Substitutions in a minibinder against the protease Prp

The target was the ribosomal processing cysteine protease Prp from Lactobacillales.

Target sequence: MIHVSFKHNQDKQIVSFEVSGHAGSGPYGYDLVCAAVSAVTIGTVNSLEKLAQFQPLVEVDEVEGGYLYLEILQDLSEEQLSTTQILLKSLYLTMQDLVKEYPSFIDVKS

Starting binder sequence: MINFREFFFSFSGLSKEEAEEAIEAAYELQLDAVDDIDDDDETEEIKEILKEELEDFKDEFLNNQ

Folding the sequences together gives this model.
């Protein structure tokens, strides 16, 4: 099962997220979720780095795979915060939609 | 920048067509989510970058099969 968690601060802003799971191939539904999650997670991190003009903390398991952690450590300008929250909230909503389609293979905590 | 080799789950049980379809469907969900959060010029720029990342991810995956 893929585990996704998001952490919010007191203002309901997303400050971190984590994606983890078995990196190897599994049942068909698991492989569908793996393809979807890999794409939107990588796309979100890369889009954030291109648009937000700051470097978040990003940790991955380069040896085993199947793990990514992102954290916002910086004090952000109003524009940086707006862009960051749109990207991170869109990822959160996307992960929730994946849970609706593949409830046996992905779970999201907030 | 993160690429396919630095963070990945294996989906080798899928055909190329199945993987591409799942990837595109996931990005469509995210593009719709952006519109649900906000509806202005900022979201248009965000959506364009996400579309570019989708194409880059597909090219990297499909060319490495």
């Amino acid at each position: 099962m893929i585990h996704v968690s998001f952490k919010h601060n007191q203002d309901k802003q997303i400050v971190s997220f984590e994606v983890s799971g078995h990196a190897g191939s599994g049942p068909y539904g698991y492989d569908l979720v793996c393809a979807a999650v890999s794409a939107v997670t990588i796309g979100t991190v890369n889009s954030l780095e291109k648009l937000a003009q700051f470097q978040p903390l990003v940790e991955v398991d380069e040896v085993e795979g199947g793990y990514l952690y992102l954290e916002i450590l910086q004090d952000l300008s109003e524009e940086q915060l707006s862009t960051t929250q749109i990207l991170l909230k869109s990822l959160y909503l996307t992960m929730q939609d994946l849970v609706k389609e593949y409830p046996s293979f992905i779970d999201v905590k907030s | 920048m993160i690429n396919f080799r630095e963070f990945f789950f294996s989906f080798s049980g899928l055909s190329k067509e199945e993987a591409e379809e799942a990837i595109e469907a996931a990005y469509e969900l995210q593009l719709d989510a952006v519109d649900d959060i906000d509806d202005d010029d900022e979201t248009e720029e965000i959506k364009e970058i996400l579309k570019e990342e989708l194409e880059d991810f597909k090219d990297e995956f499909l060319n490495n099969q």

All structures and binding outcomes described here were computed, and none was measured.

1. With A26L/E45N, computed binding went down relative to the starting design. In the binder's first helix, A26 had rested against target A36, and leucine also reached target V40, T94 and L98. In the second helix, N45 nearly lost the glutamate's contact with target L51. Binder F9 left target V19 and V37, so the added bulk may have shifted the fit elsewhere.

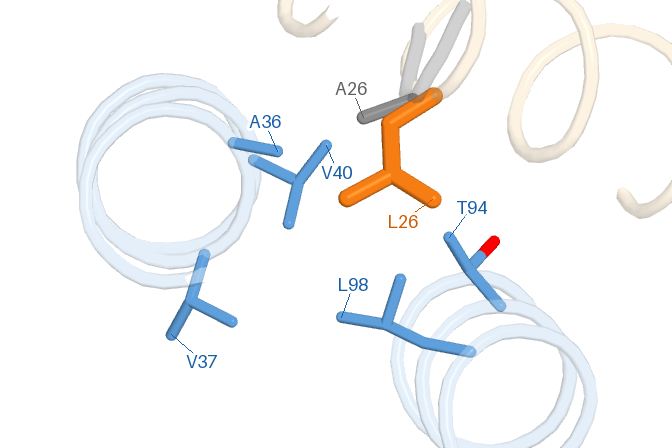
A26L is shown with the old side chain in gray, the new in orange, and target A36, V37, V40, T94 and L98 in blue. The close-ups each come from a single predicted structure, whose polar contacts are dashed; only those that persist from model to model count as bonds in the text.

2. I2K/E6Q/Y27W ranked about level with the starting design, which remained the current lead. In the binder's N-terminal loop, lysine gave up I2's contacts with target V45 and V58 and its backbone hydrogen bond to target N46. Binder positions 6 and 27 made little or no contact either way. New contacts from the second helix to target S47 and K50 may have compensated.

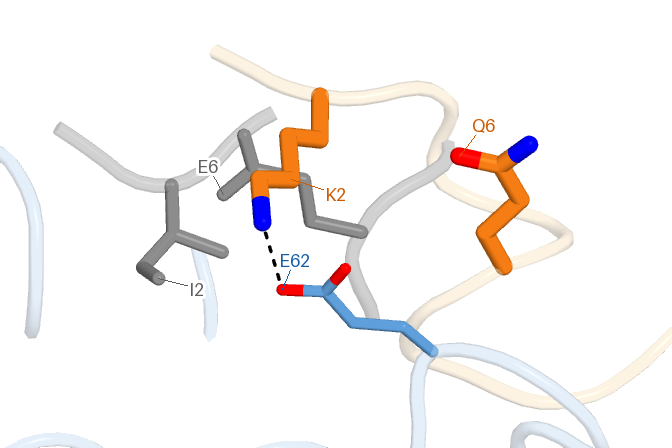
I2K and E6Q are shown with target E62, the old binder overlaid on the new pose.

3. L29R/I37V/I49S left computed binding essentially unchanged and was not kept. Binder R29 stayed against target D97 and added a salt bridge to target E101. The shorter V37 held target I86 and K89 but lost S90 and L93, while binder S49 replaced packing against target S47 with a hydrogen bond. Polar gains may have balanced nonpolar losses.

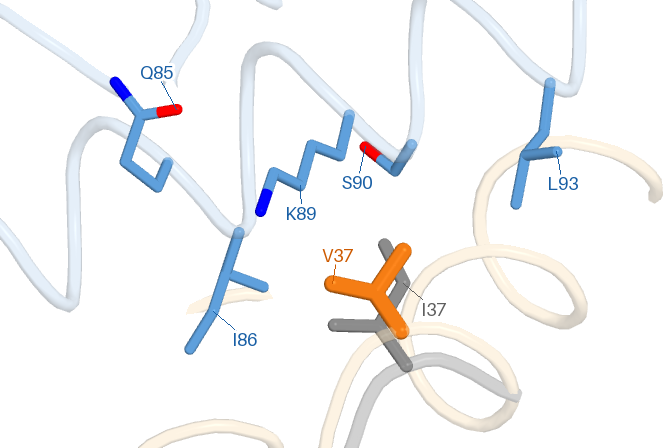
I37V is shown beside target Q85, I86, K89, S90 and L93.

4. E6I/I37V/F57L also matched the current lead in silico and was set aside. Binder I6 only grazed target I42, and V37 again lost target S90 and L93. In the second helix, F57 had covered target S38, A39 and I42, whereas leucine reached only A39. Binder F8 picked up target S38, T41 and I42, perhaps making up the difference.

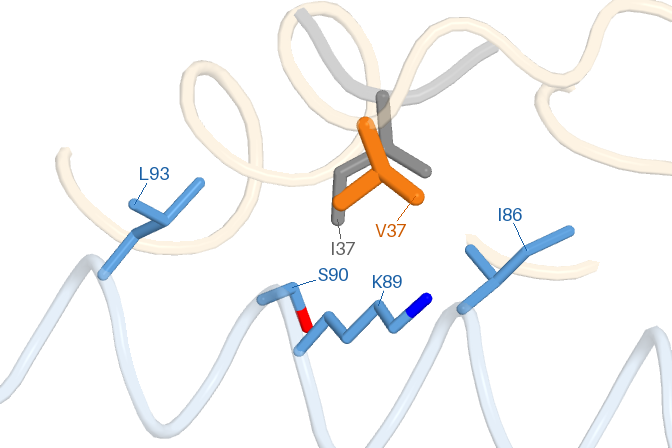
I37V is shown with target I86, K89, S90 and L93.

5. After F9R/E18Y/A22L, the modelled interaction was about as strong as before, and the lead stood. Binder F9 had occupied a pocket including target V19, H22, C34 and V37; arginine lay against target E62 instead, and the loop lost backbone hydrogen bonds to target A23 and G66. Binder position 18 moved from target Y28 to L32. A possible offset came from binder L22, which met target L32, V33, A36 and Y102 where alanine had made little contact.

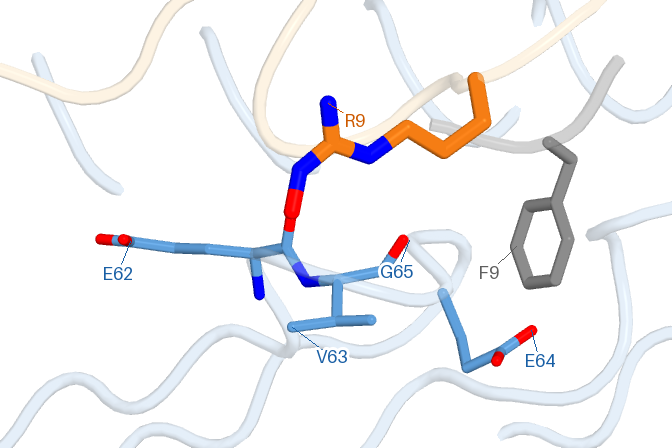
F9R is shown near target E62, V63, E64 and G65, with the old binder overlaid on the new pose.

6. N3K/F9W/L14R made no clear difference to the ranking and was dropped. Of the target pocket around binder F9, the larger tryptophan retained only C34. Binder L14 had lain against target Y28, D31 and L32, and arginine kept just Y28, while binder position 3 stayed peripheral. The contacts do not explain why these losses were tolerated.

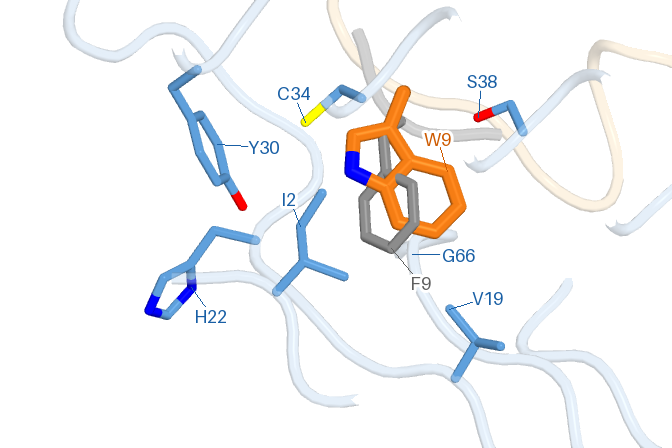
F9W is shown among target I2, V19, H22, Y30, C34, S38 and G66.

7. M1Q/S10M outperformed the starting design in silico and became the current lead. Binder Q1 reproduced methionine's contacts with target N46 and E49. Binder M10 preserved serine's backbone hydrogen bond to target A23 and extended its packing from target G24 to A23 and S25. The long, flexible side chain plausibly covered this target loop better, although neither substitution was tested alone.

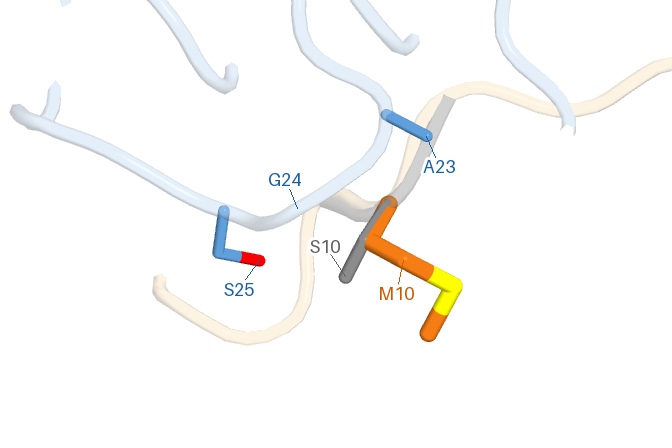
S10M is shown beside target A23, G24 and S25.

8. F7S/Y27I/E44R was predicted to stabilize the complex further and was carried forward with M1Q/S10M. Serine abandoned F7's site on target V19, T41, I42, Y67 and L68, but neighbouring binder F8 now covered that largely hydrophobic patch. Binder I27 lost tyrosine's contacts with target A39 and V40, and binder position 44 had no persistent partner before or after. The loop may have settled better with F8 in this site, but no single substitution can take the credit.

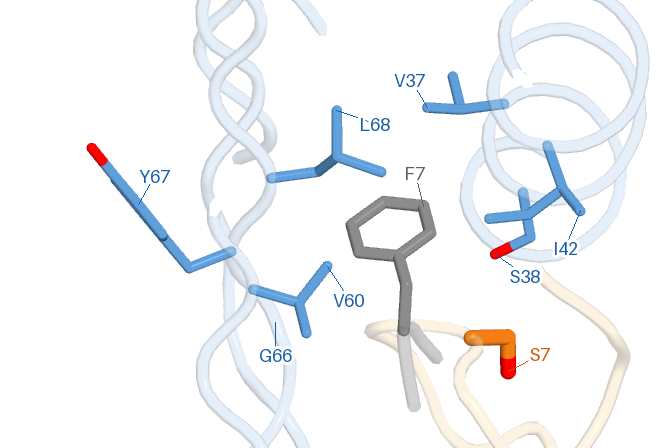
F7S is shown with target V37, S38, I42, V60, G66, Y67 and L68.

9. E18D/A26Y ranked far lower than the new lead. Binder E18 had hydrogen-bonded to target Y28, and binder A26 had sat against target A36. The variant could not be placed reliably, so its contacts are unknown. Tyrosine may have been too large for the alanine's space, and the shorter aspartate may have fallen short of its partner.

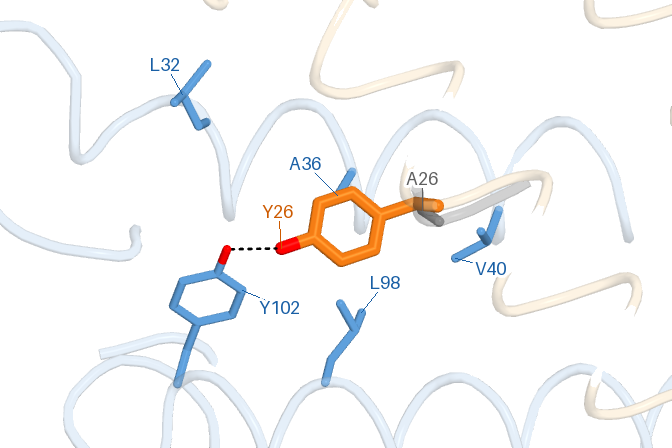
A26Y is shown with target L32, A36, V40, L98 and Y102.

10. With F11L/E18K, the modelled interaction got much weaker. The ring of binder F11 had rested on target C34 and A35, whereas leucine only brushed target D31 and C34. Binder K18 lost the hydrogen bond to target Y28, and the loop lost backbone bonds to target A23 and S25. Either substitution could have loosened the loop's hold.

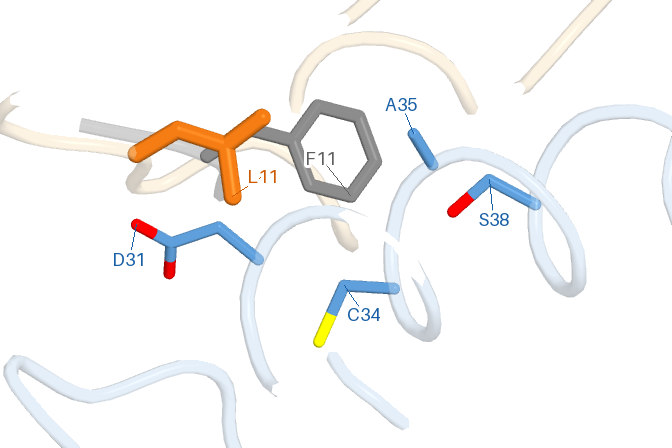
F11L is shown near target D31, C34, A35 and S38.

11. F11K/A26R/E42Q sent computed binding sharply down. Binder K11 lost the ring's contacts with target C34 and A35, and binder Q42 lost glutamate's hydrogen bond to target S82. Binder R26 kept target A36 and added L98 and a salt bridge to target E101. Those gains apparently could not offset the disruption, which included the backbone bond between binder M10 and target A23.

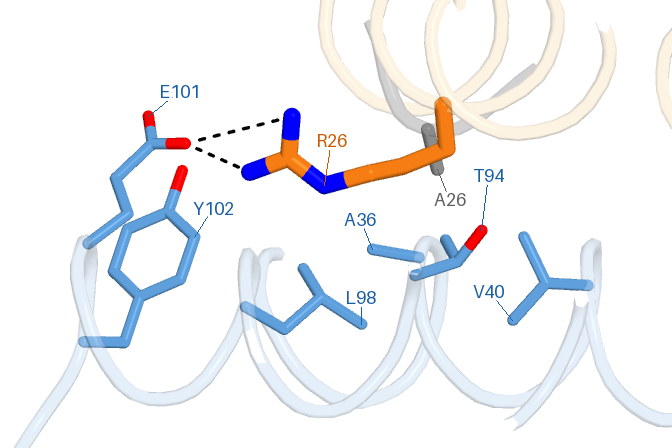
A26R is shown among target A36, V40, T94, L98, E101 and Y102.

12. F9I/Q30G underperformed the current lead in silico by a wide margin. Binder F9 had filled the pocket around target V19, C34 and V37, while Q30 had hydrogen-bonded from the first helix to target T44 and S90. No dependable structure of the complex emerged. Glycine cannot make those side-chain bonds and tends to weaken helices, so it may have compounded the loss of the ring.

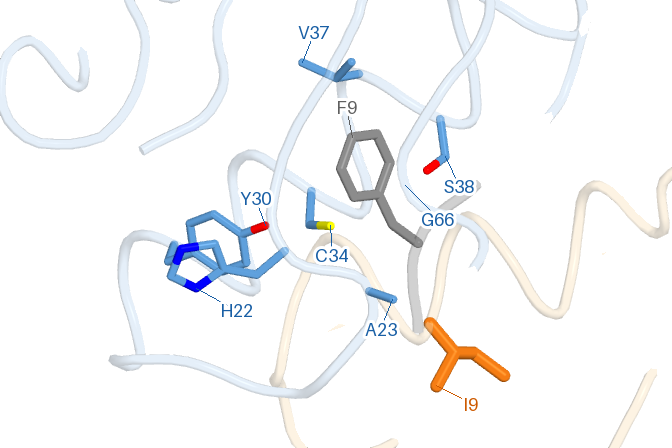
F9I is overlaid on the earlier design's pose, with target H22, A23, Y30, C34, V37, S38 and G66.

13. L14E/A26S/E53T was predicted to destabilize the complex. Glutamate replaced the nonpolar binder L14 and, despite new hydrogen bonds to the target backbone, put a negative charge near target D31. Binder T53 hydrogen-bonded to target S47 but lost the salt bridge to target K50, and binder S26 stayed against target A36. Less favourable electrostatics is a reasonable interpretation.

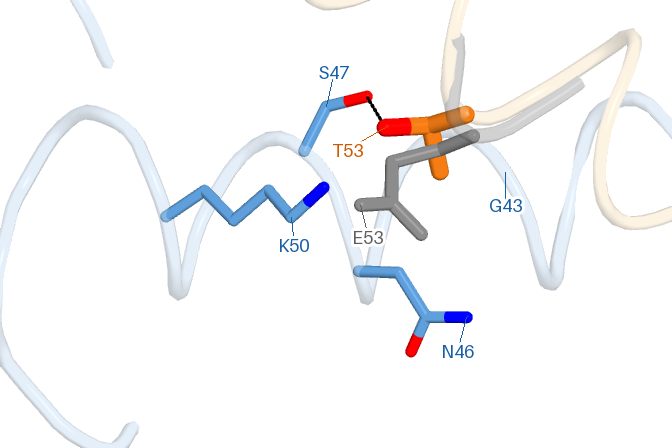
E53T is shown beside target G43, N46, S47 and K50.

14. For F8M/E53Q/L54I, computed binding held roughly steady, and the lead was retained. Binder M8 kept much of the phenylalanine's patch and the backbone bond to target G66, suggesting that a flexible hydrophobic side chain can serve there. Binder Q53 lost the salt bridge to target K50, and binder I54 lost leucine's contact with target V40, with no evident net cost.

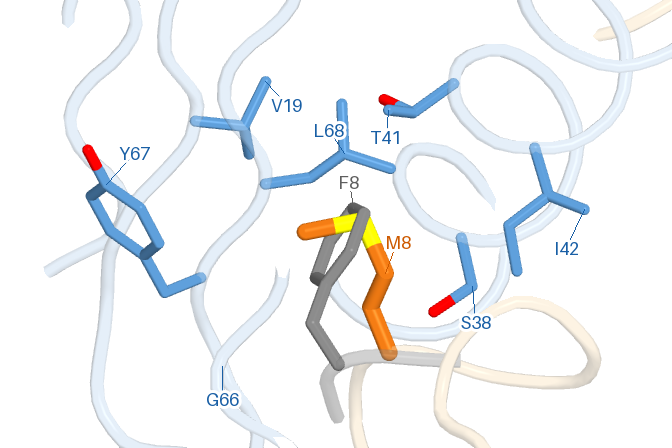
F8M is shown among target V19, S38, T41, I42, G66, Y67 and L68.

15. I2L/A33L ranked alongside the current lead and was not adopted. Binder L2 kept target I42 and V45, lost V58 and gained a backbone hydrogen bond to target N46. In the first helix, L33 kept alanine's contact with target L93 and exchanged target S90 for T94. Both changes looked like even trades between nonpolar side chains.

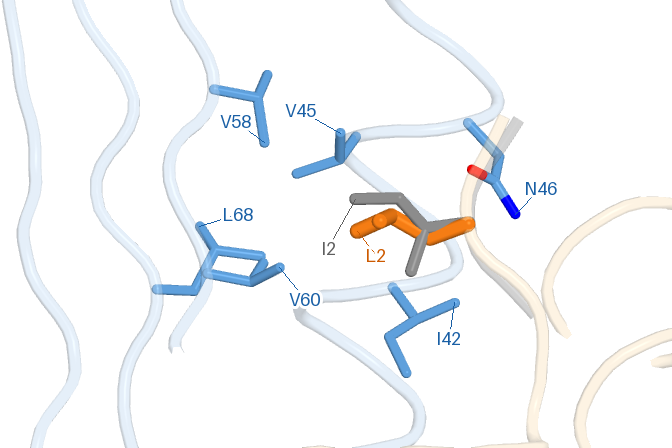
I2L is shown with target I42, V45, N46, V58, V60 and L68.

16. Q1T/I2F/E18M made the modelled interaction weaker. Binder Q1 had touched target N46, and binder I2 had lain against target I42, V45 and V58; neither replacement held a lasting contact. Binder M18 stayed against target Y28 without the hydrogen bond. Backbone bonds to target A23 and S25 also disappeared, suggesting a wider loosening of the loop.

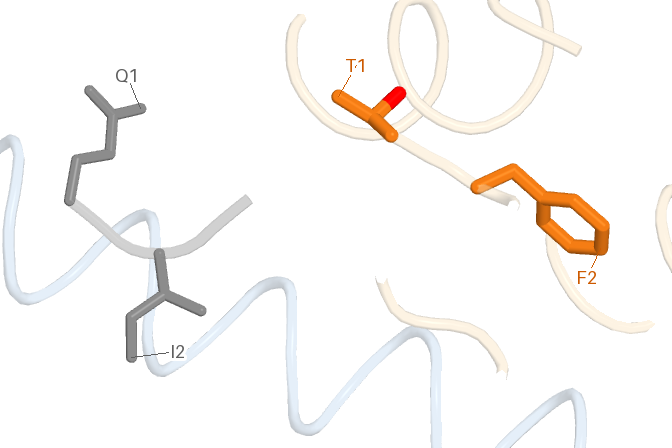
I2F and Q1T are shown with the old binder overlaid on the new pose and no target residue near enough to draw.

17. I2L/F9H/I23V ranked lower than the current lead. Binder L2 behaved as in variant 15, but the more polar H9 left the phenylalanine's pocket, and the smaller V23 kept target A39 while losing A35. The loop's backbone bonds to target G66 and A23 were lost too. The vacated pocket may have contributed, although earlier variants had tolerated replacing F9 in the starting design.

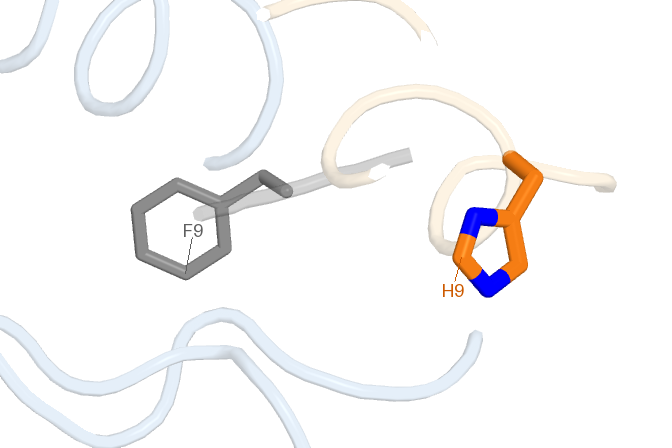
F9H is shown with the old binder overlaid on the new pose and no target residue within drawing range.

The best design overall was variant 8, which carried M1Q/F7S/S10M/Y27I/E44R and ranked higher than the start, with a confidently predicted interface.

Final binder sequence: QINFRESFFMFSGLSKEEAEEAIEAAIELQLDAVDDIDDDDETREIKEILKEELEDFKDEFLNNQ

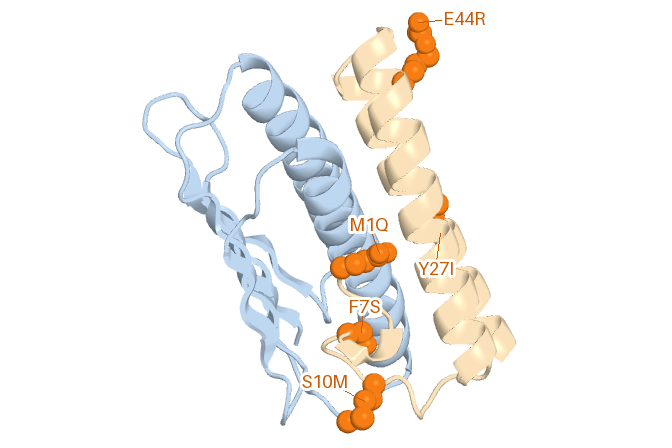
The final complex is shown with the target in pale blue, the binder in pale orange and the side chains that differ from the start as orange spheres.

The predictions favored a binder loop that laid hydrophobic side chains along the target and made backbone hydrogen bonds to target A23, S25 and G66. In the binder, this meant phenylalanine or methionine at 8, methionine at 10, phenylalanine at 9 and 11, and leucine at 14, with isoleucine or leucine at 2. Both variants replacing F11 fared much worse. Replacing F9 was tolerated in the starting design but accompanied losses in the final one.

Along the binder's helices, the predictions favored a small alanine at 26 against target A36, since every variant that changed it ranked lower. The best design also kept hydrogen-bonding side chains at E18, Q30 and E42, and nonpolar ones at I23, I37, I46 and L50. Changes at binder positions 29, 33, 37, 49 and 57 were tolerated without a predicted gain.

Because substitutions always came in groups, the cautions remain inferences. The predictions argued against bulk at binder position 26, loss of the ring at 11, glycine at 30 and a negative charge at 14 beside target D31.